The target is a non-canonical purine NTP pyrophosphatase from the Parcubacteria group, or possibly one domain of it: MKIYLATSNEGKIREIKTALADSAVELTPIDIDLDEIEEEMKLKGVTNMEEISKAKALKAYHKIRERGLENNPIIVDDAGIYIEGTDGPGIDTKKFVKDCGGVEGLKGVLIEGQGAYFQSVISIMRDGLIRPESFIGRINGHLSIKGNFSEIEKGFPFNHFFIPEGRSEFMAEIPLEQRINYNHRMKAAHELREYVENLAEKEELMAGESFK

The starting binder is a 93-residue minibinder: MSSLERFLEEARRLVEMYKDDGPPSEEAELQRKILREARELEESGDDSEDERRRFFHLFYRFQYYLFLMDVGREREDQELIDRADELMAELIR

The predicted pose of the binder on its target:
Amino acid sequence: MKIYLATSNEGKIREIKTALADSAVELTPIDIDLDEIEEEMKLKGVTNMEEISKAKALKAYHKIRERGLENNPIIVDDAGIYIEGTDGPGIDTKKFVKDCGGVEGLKGVLIEGQGAYFQSVISIMRDGLIRPESFIGRINGHLSIKGNFSEIEKGFPFNHFFIPEGRSEFMAEIPLEQRINYNHRMKAAHELREYVENLAEKEELMAGESFK
Amino acid sequence: MSSLERFLEEARRLVEMYKDDGPPSEEAELQRKILREARELEESGDDSEDERRRFFHLFYRFQYYLFLMDVGREREDQELIDRADELMAELIR
């Protein structure tokens, strides 16, 4: 089954492809601008990651049809961190880090021991649906400002503050090969995989039925 | 009746069912019917490219306004429901 992925972010592409490896899914990344629909939802007071993700999936599906591309399912992916005692930053995580002044600024606004979780939402739109479906992955943990900042991972500043549940070290200190077990996007992609496999089974059964 | 006219008639019915808290089974059946007809229109090739493009835009707007109604109901946000209903009424008039 061919599925479009509405992103040009190579990290997202790589992680989702890894979760779908050895499946019947052929993942095709496609560059679609979804910033306008995200801002429109926020202007309507809708800031929940799952709801914004669904709106993005609807728009993305419409855009592939406008372009005359094959009428394949399309997925979108949004991710961020939620910090206990706040309503976010969630989908606005990148903006939050920028507004704080990067990693040094984060140290000044975070509170030692705050609970937190990383979340990813993958939403799919396809023919046969009037409404999108969503798959959510979460990694629970807490924040500590006591970490060493001598070297910062690009694109993942919270890895230097976040200690995943069940570990005592920062995410940035966990060996890369072990981080797979603490990957919110891969958890969401695993649920997507099961959804797609069940859908393929239903379609195969229906196609194999004799005419009534 | 044209495919567009049939779509609009069924969309109006679905909106009335939402407003009246109609039986979920009938609502689901009507939604499936609308989706089936939309797929048949896309696959038929009988309409011009312009007519298909207009249908795609109308169908997207229908899905989006319906989605906004769902979000409004879930959140108990009457202002969002009212706005989505207004936009839907303009669409299916």

The site combines a helical surface of the target, including Met41, Leu58, His62 and Arg65, with a loop running from Asp127 to Arg131. The binder's second helix lies along that loop, and its third helix spans both regions. None of these binders has been made or assayed, so every structure and outcome is a prediction.

Problem: Gln31, in the binder's second helix, rests against the target's Ile130. What does Gln31Glu do?

Solution: The design scores above the start. Glutamate keeps the Ile130 contact and adds a salt bridge to the target's Arg131, which probably explains the gain, since it supplies a complementary charge with little change in shape. This becomes the current lead.

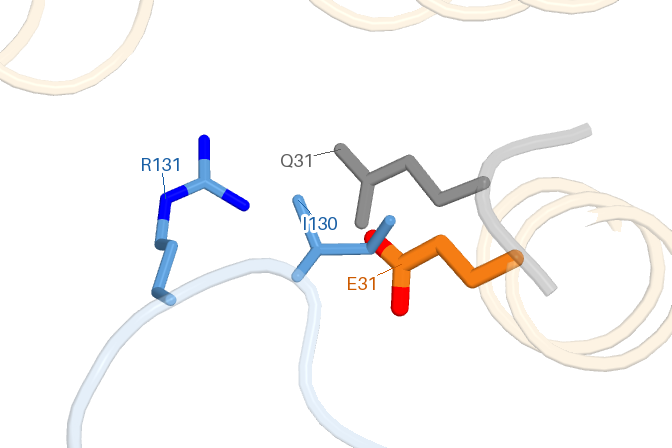
Gln31Glu beside the target's Ile130 and Arg131, with the old side chain gray, the new one orange and target residues blue. Here and below, any dashes link polar atoms that lie close in one sampled model; only those that persist from model to model count as bonds in the text.

Problem: Two tyrosines in the binder's third helix face the target's helices. How does Tyr60Val/Tyr64Leu fare?

Solution: It scores far below the lead. Tyr60 lay against the target's Leu58, Lys59 and His62 and hydrogen-bonded to Lys59, whereas valine reaches only His62. Leu64 keeps the contact with the target's Met41 but cannot make tyrosine's hydrogen bond to Glu40. Either loss could matter.

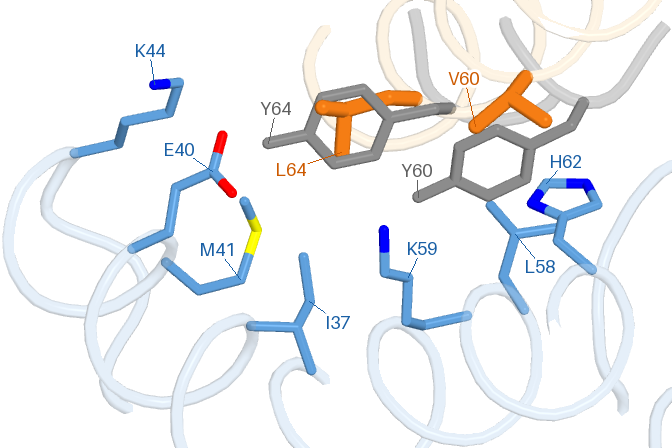
Tyr60Val/Tyr64Leu with target residues including Glu40, Met41, Leu58, Lys59 and His62.

Problem: What happens with a long, charged side chain at binder position 60, in Tyr60Arg?

Solution: The calculation strongly disfavors it. Arginine touches the target's His62 and forms a salt bridge with Glu66, but gives up Leu58 and Lys59. The bridge from binder Arg39 to target Asp127 also disappears. A new charge pair apparently cannot make up for the ring's fit.

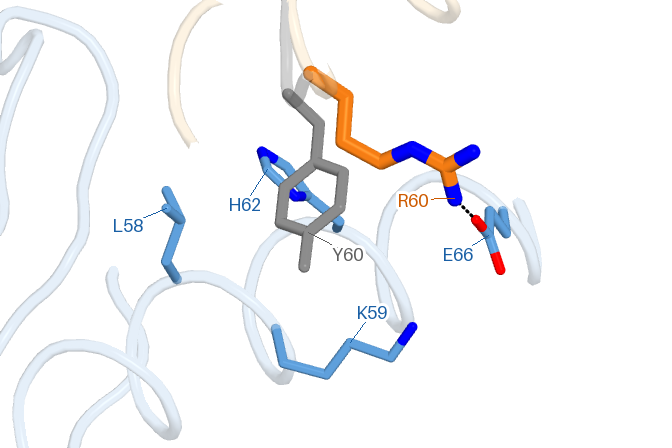
Tyr60Arg near the target's Leu58, Lys59, His62 and Glu66.

Problem: Leu35Tyr/Tyr64Ser enlarges a side chain in the binder's second helix and shrinks one in the third. What follows?

Solution: The design falls far below the lead. Leu35 nestled against the target's Gly128, Leu129 and Ile130; tyrosine loses Leu129 but adds hydrogen bonds to Asp127 and the Gly128 backbone. Ser64 abandons the target's Glu40 and Met41 and only grazes Leu58. Lost packing is a plausible cause, though the edits cannot be judged separately.

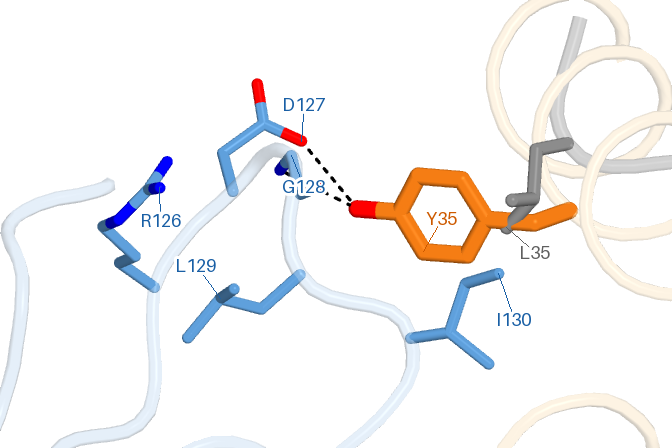
Leu35Tyr along the target's Arg126 to Ile130, with the old binder overlaid on the new pose.

Problem: Binder Glu42 pairs with target Arg65, while binder Phe67 sits among the target's Met41, Glu51, Lys54, Ala55 and Leu58. What comes of Glu42Arg/Phe67Tyr?

Solution: It is heavily disfavored, and the binder docks differently. Arg42 has no stable partner, and Tyr67 now meets the target's Glu84 and Gly85. Charge reversal beside Arg65, or a hydroxyl in a snug pocket, could each have upset the original arrangement.

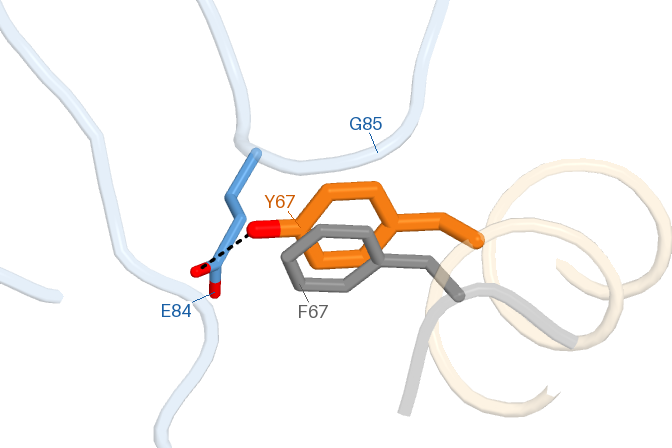
Phe67Tyr by the target's Glu84 and Gly85, with the old binder overlaid on the new pose.

Problem: Tyr60Phe removes only a hydroxyl from the binder. Does that matter?

Solution: Yes, it scores below the lead. The ring leaves the target's Leu58 and Lys59, losing its hydrogen bond, and settles against Tyr61, His62 and Arg65. The drop is smaller than with arginine, suggesting that the ring is useful in itself and that the hydroxyl helps position it.

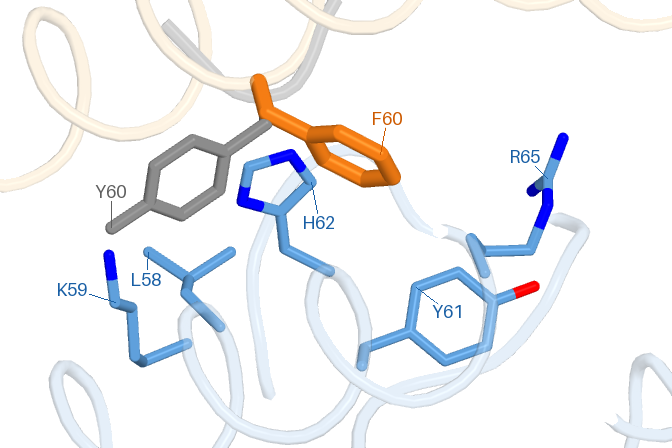
Tyr60Phe among the target's Leu58, Lys59, Tyr61, His62 and Arg65.

Problem: How does Tyr60Ile/Leu80Met do, with edits in the binder's third and fourth helices?

Solution: It lands far below the lead. Leu80 only brushed the target's Val46, and methionine lies against both Gly45 and Val46. Ile60, however, keeps only the target's His62. The resemblance to Val60 points to the missing tyrosine, although the effect of Met80 is not isolated.

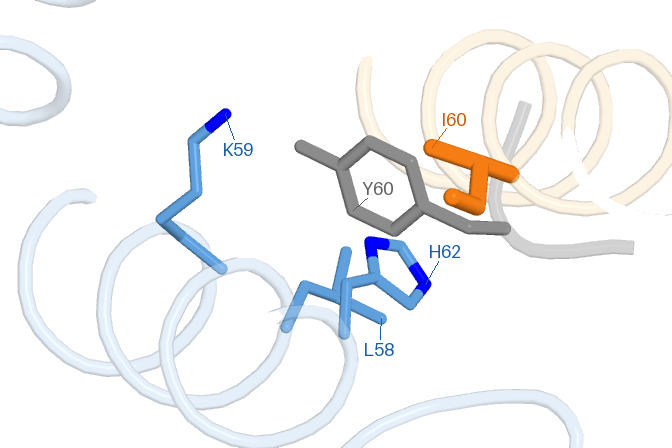
Tyr60Ile facing the target's Leu58, Lys59 and His62.

Problem: Neither Ala28, in the binder's second helix, nor Arg83, in its fourth, steadily touches the target. What does Ala28Arg/Arg83Ala do?

Solution: The calculation favors it. Ala83 makes no lasting contact either, and Arg28 sits near the target's Arg131, where like charges should repel. Binder Arg39 gains packing with target Asp127 and Gly128, and binder Leu66 with Ile130, but the edited residues' own contacts do not explain the gain. Both edits join Glu31 in the current lead.

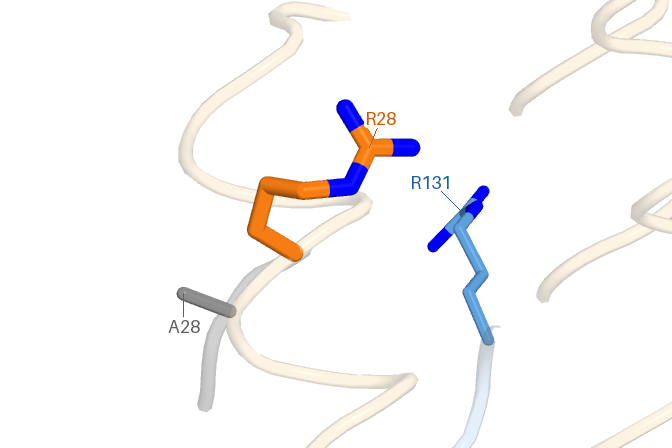
Ala28Arg near the target's Arg131, with the old binder overlaid on the new pose.

Problem: Gln63, in the binder's third helix, touches the target's Leu58 and hydrogen-bonds to the Ile130 backbone. What is the effect of Arg28Ala/Gln63Trp?

Solution: The design scores far below the new lead, and the binder cannot be placed reliably. Tryptophan may be too bulky for this spot between helix and loop, but there are no trustworthy contacts to check, and Arg28 is gone too.

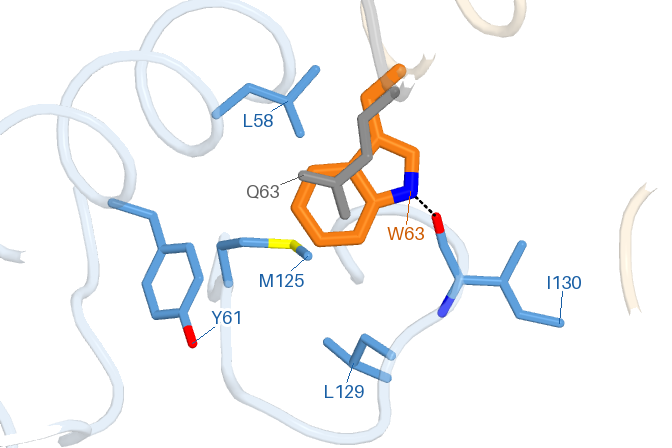
Gln63Trp with the target's Leu58, Tyr61, Met125, Leu129 and Ile130.

Problem: What about Arg28Tyr/Gln63Ile, at the same binder positions?

Solution: This too is strongly disfavored, with the docking again uncertain. Isoleucine is much smaller than tryptophan, so bulk alone is an unlikely explanation for both results. Each design lacks glutamine's amide, a good partner for exposed backbone, and each also lacks Arg28.

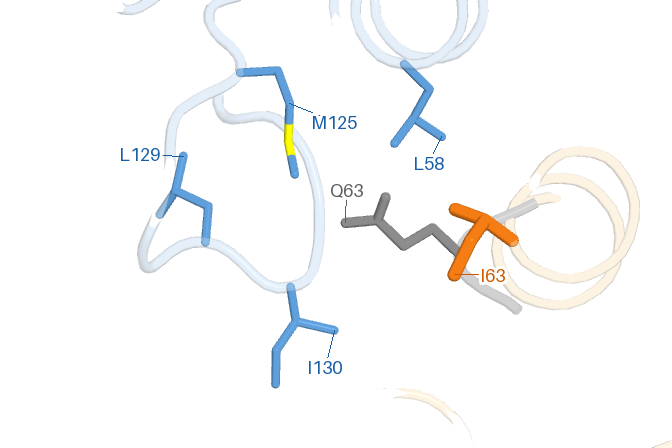
Gln63Ile with the target's Leu58, Met125, Leu129 and Ile130.

Problem: How does Tyr64Met/Asp77Asn, which alters the binder's third helix and the following loop, compare?

Solution: It scores about level with the lead, which stays. Methionine gives up the target's Ile37 and Glu40, keeps Met41 and adds Leu58. Residue 77 has no regular partner in either form. A long, flexible hydrophobic chain seems able to replace Tyr64, so the Glu40 hydrogen bond looks dispensable.

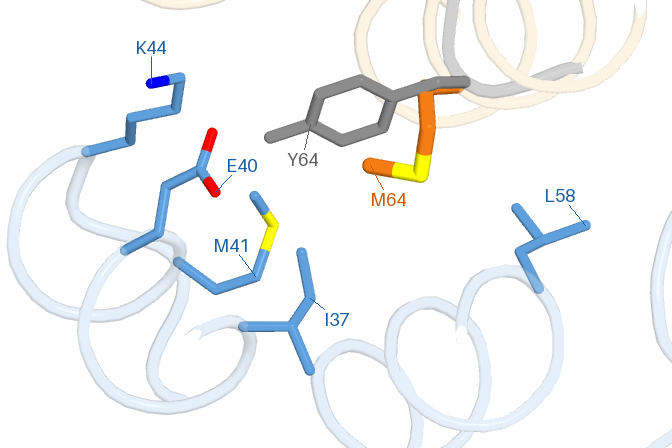
Tyr64Met among the target's Ile37, Glu40, Met41, Lys44 and Leu58.

Problem: Arg39Glu/Glu42Asp alters two salt-bridging residues in the binder's second helix. What results?

Solution: The score is essentially unchanged, and the edits are not kept. Glu39 trades the bridge to the target's Asp127 for a hydrogen bond to the Gly128 backbone. Asp42 still pairs with target Arg65, though it lies near the similarly charged Asp127. The Arg39 bridge thus appears replaceable.

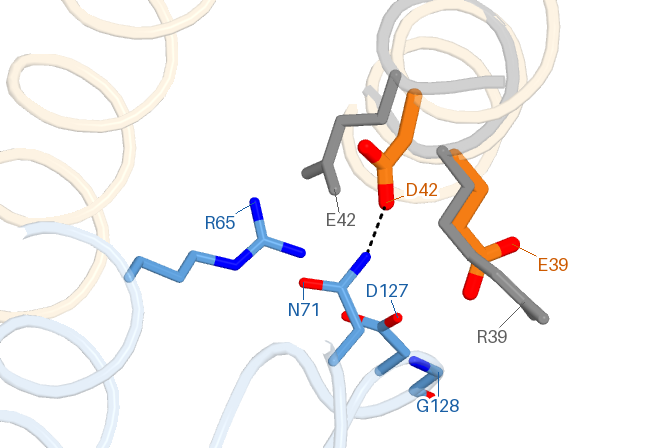
Arg39Glu/Glu42Asp near the target's Arg65, Asn71, Asp127 and Gly128.

Problem: Phe56, in the binder's third helix, leans on the target's Arg65. What does Phe56His change?

Solution: The calculation is indifferent, so the lead stands. Histidine keeps that contact and adds a hydrogen bond to Arg65. Such a bond may gain little where water competes for the same groups.

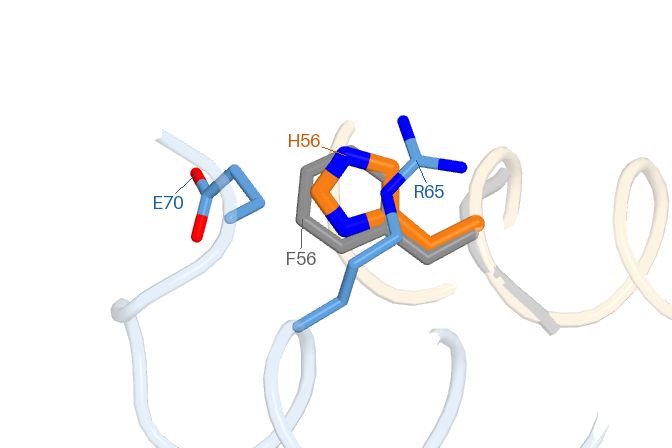
Phe56His beside the target's Arg65 and Glu70.

Problem: Phe56Ile/Leu66Phe removes one ring from the binder's third helix and adds another. How does it score?

Solution: It roughly ties with the lead and is not adopted. Ile56 still meets the target's Arg65, and Phe66 extends leucine's Ile130 contact to Arg131. Meanwhile, binder Tyr18 loses its hydrogen bond to Arg131. Both positions seem tolerant, though opposing effects could be cancelling.

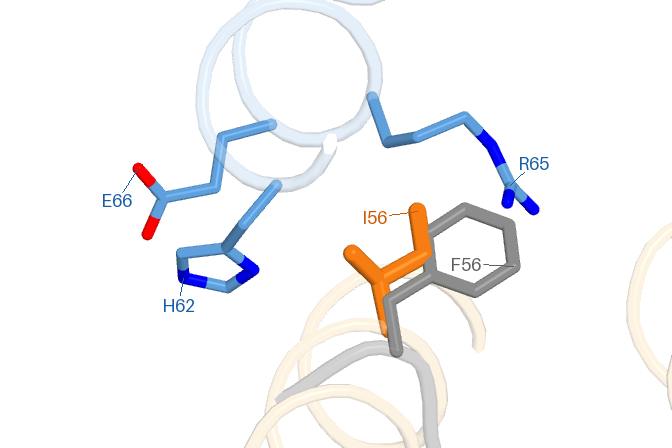
Phe56Ile near the target's His62, Arg65 and Glu66.

Problem: Asp70, in the binder's third helix, forms a salt bridge with the target's Arg131. What does Asp70Arg do?

Solution: It scores far below the lead. The binder shifts to another pose, in which Arg70 finds no lasting partner. Turning attraction into repulsion at Arg131 is the likely reason.

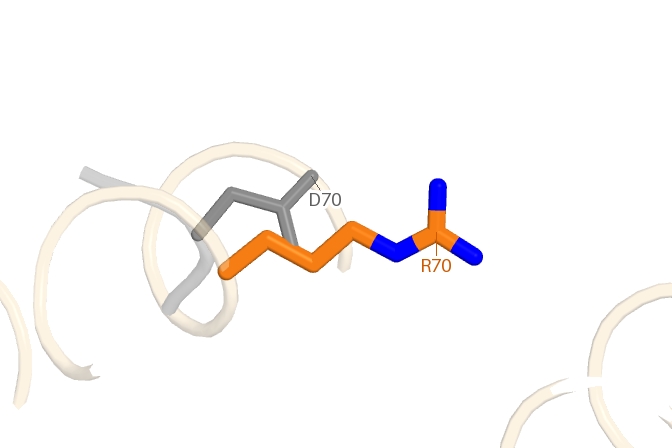
Asp70Arg with the old binder overlaid on the new pose and no target residue close enough to draw.

Problem: What happens when the binder receives Arg28Ala alone?

Solution: The calculation disfavors it. Alanine has no consistent target contact and ends the like-charge approach to Arg131, yet the score drops. Arg28 therefore contributes, for reasons its contacts do not reveal. The drop is milder than with Arg28Ala/Gln63Trp, which implicates Trp63 in that larger loss.

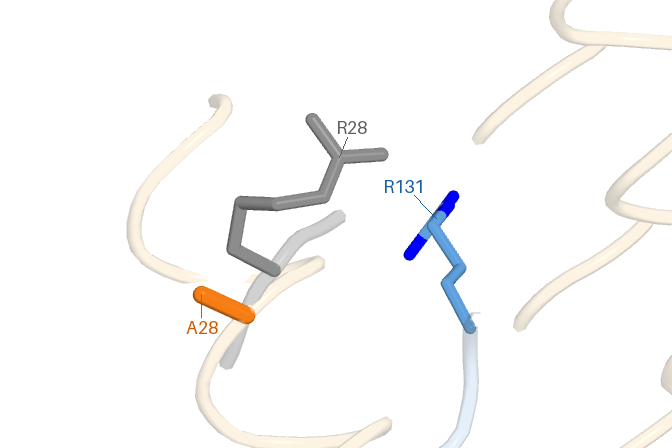
Arg28Ala near the target's Arg131.

Problem: How does a small polar side chain serve at binder position 67, in Phe67Asn?

Solution: The design comes out far below the lead. Phenylalanine fitted against the target's Met41, Glu51, Lys54 and Ala55, while asparagine touches only Leu58. The ring probably fills a pocket formed partly by the hydrocarbon stems of charged residues, which a short amide cannot do.

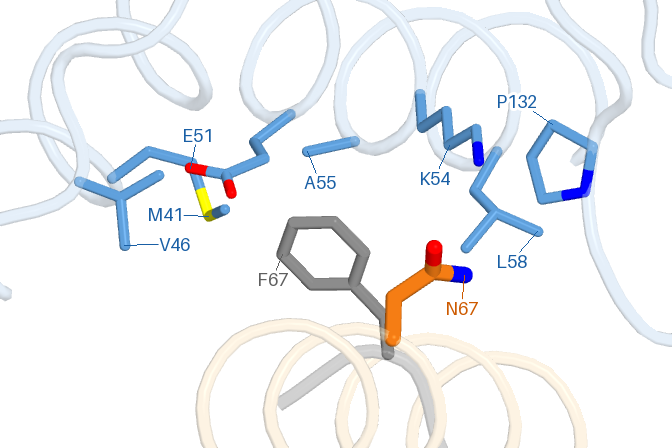
Phe67Asn among target residues including Met41, Glu51, Lys54, Ala55 and Leu58.

The best design overall carries Ala28Arg/Gln31Glu/Arg83Ala and scores far above the start, with a confidently predicted interface: MSSLERFLEEARRLVEMYKDDGPPSEERELERKILREARELEESGDDSEDERRRFFHLFYRFQYYLFLMDVGREREDQELIDAADELMAELIR

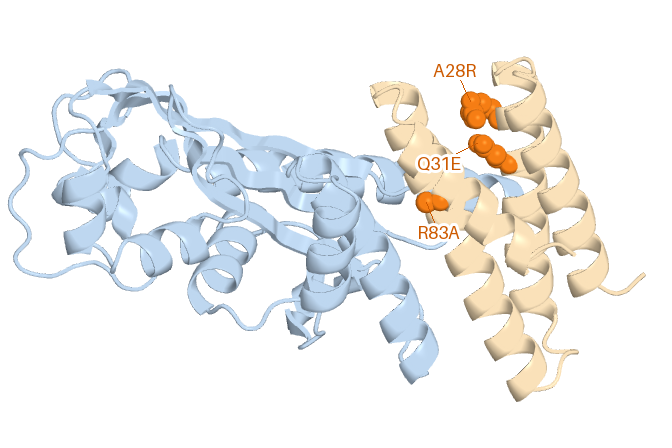
The final complex, with the target pale blue, the binder pale orange and the changed side chains as orange spheres.

Against the target's helices, the predictions favor two aromatic anchors on the binder: Tyr60, beside Leu58, Lys59 and His62, and Phe67, in the pocket by Met41 and Ala55. Binder position 64 accepts tyrosine or methionine against Met41, and position 56 tolerates varied side chains against Arg65.

Along the target's loop, they favor acidic binder residues at 31 and 70 to meet Arg131, and arginine at 28 despite its charge. Evidence from paired edits also supports keeping binder Gln63 for the Ile130 backbone, Leu35 against the loop, and an acid at 42 opposite the target's Arg65.

The predictions argue against replacing Tyr60 or Phe67, putting hydrophobic residues at 63, or making 70 positive. They also warn against accepting a new hydrogen bond or salt bridge at the cost of a well-seated ring.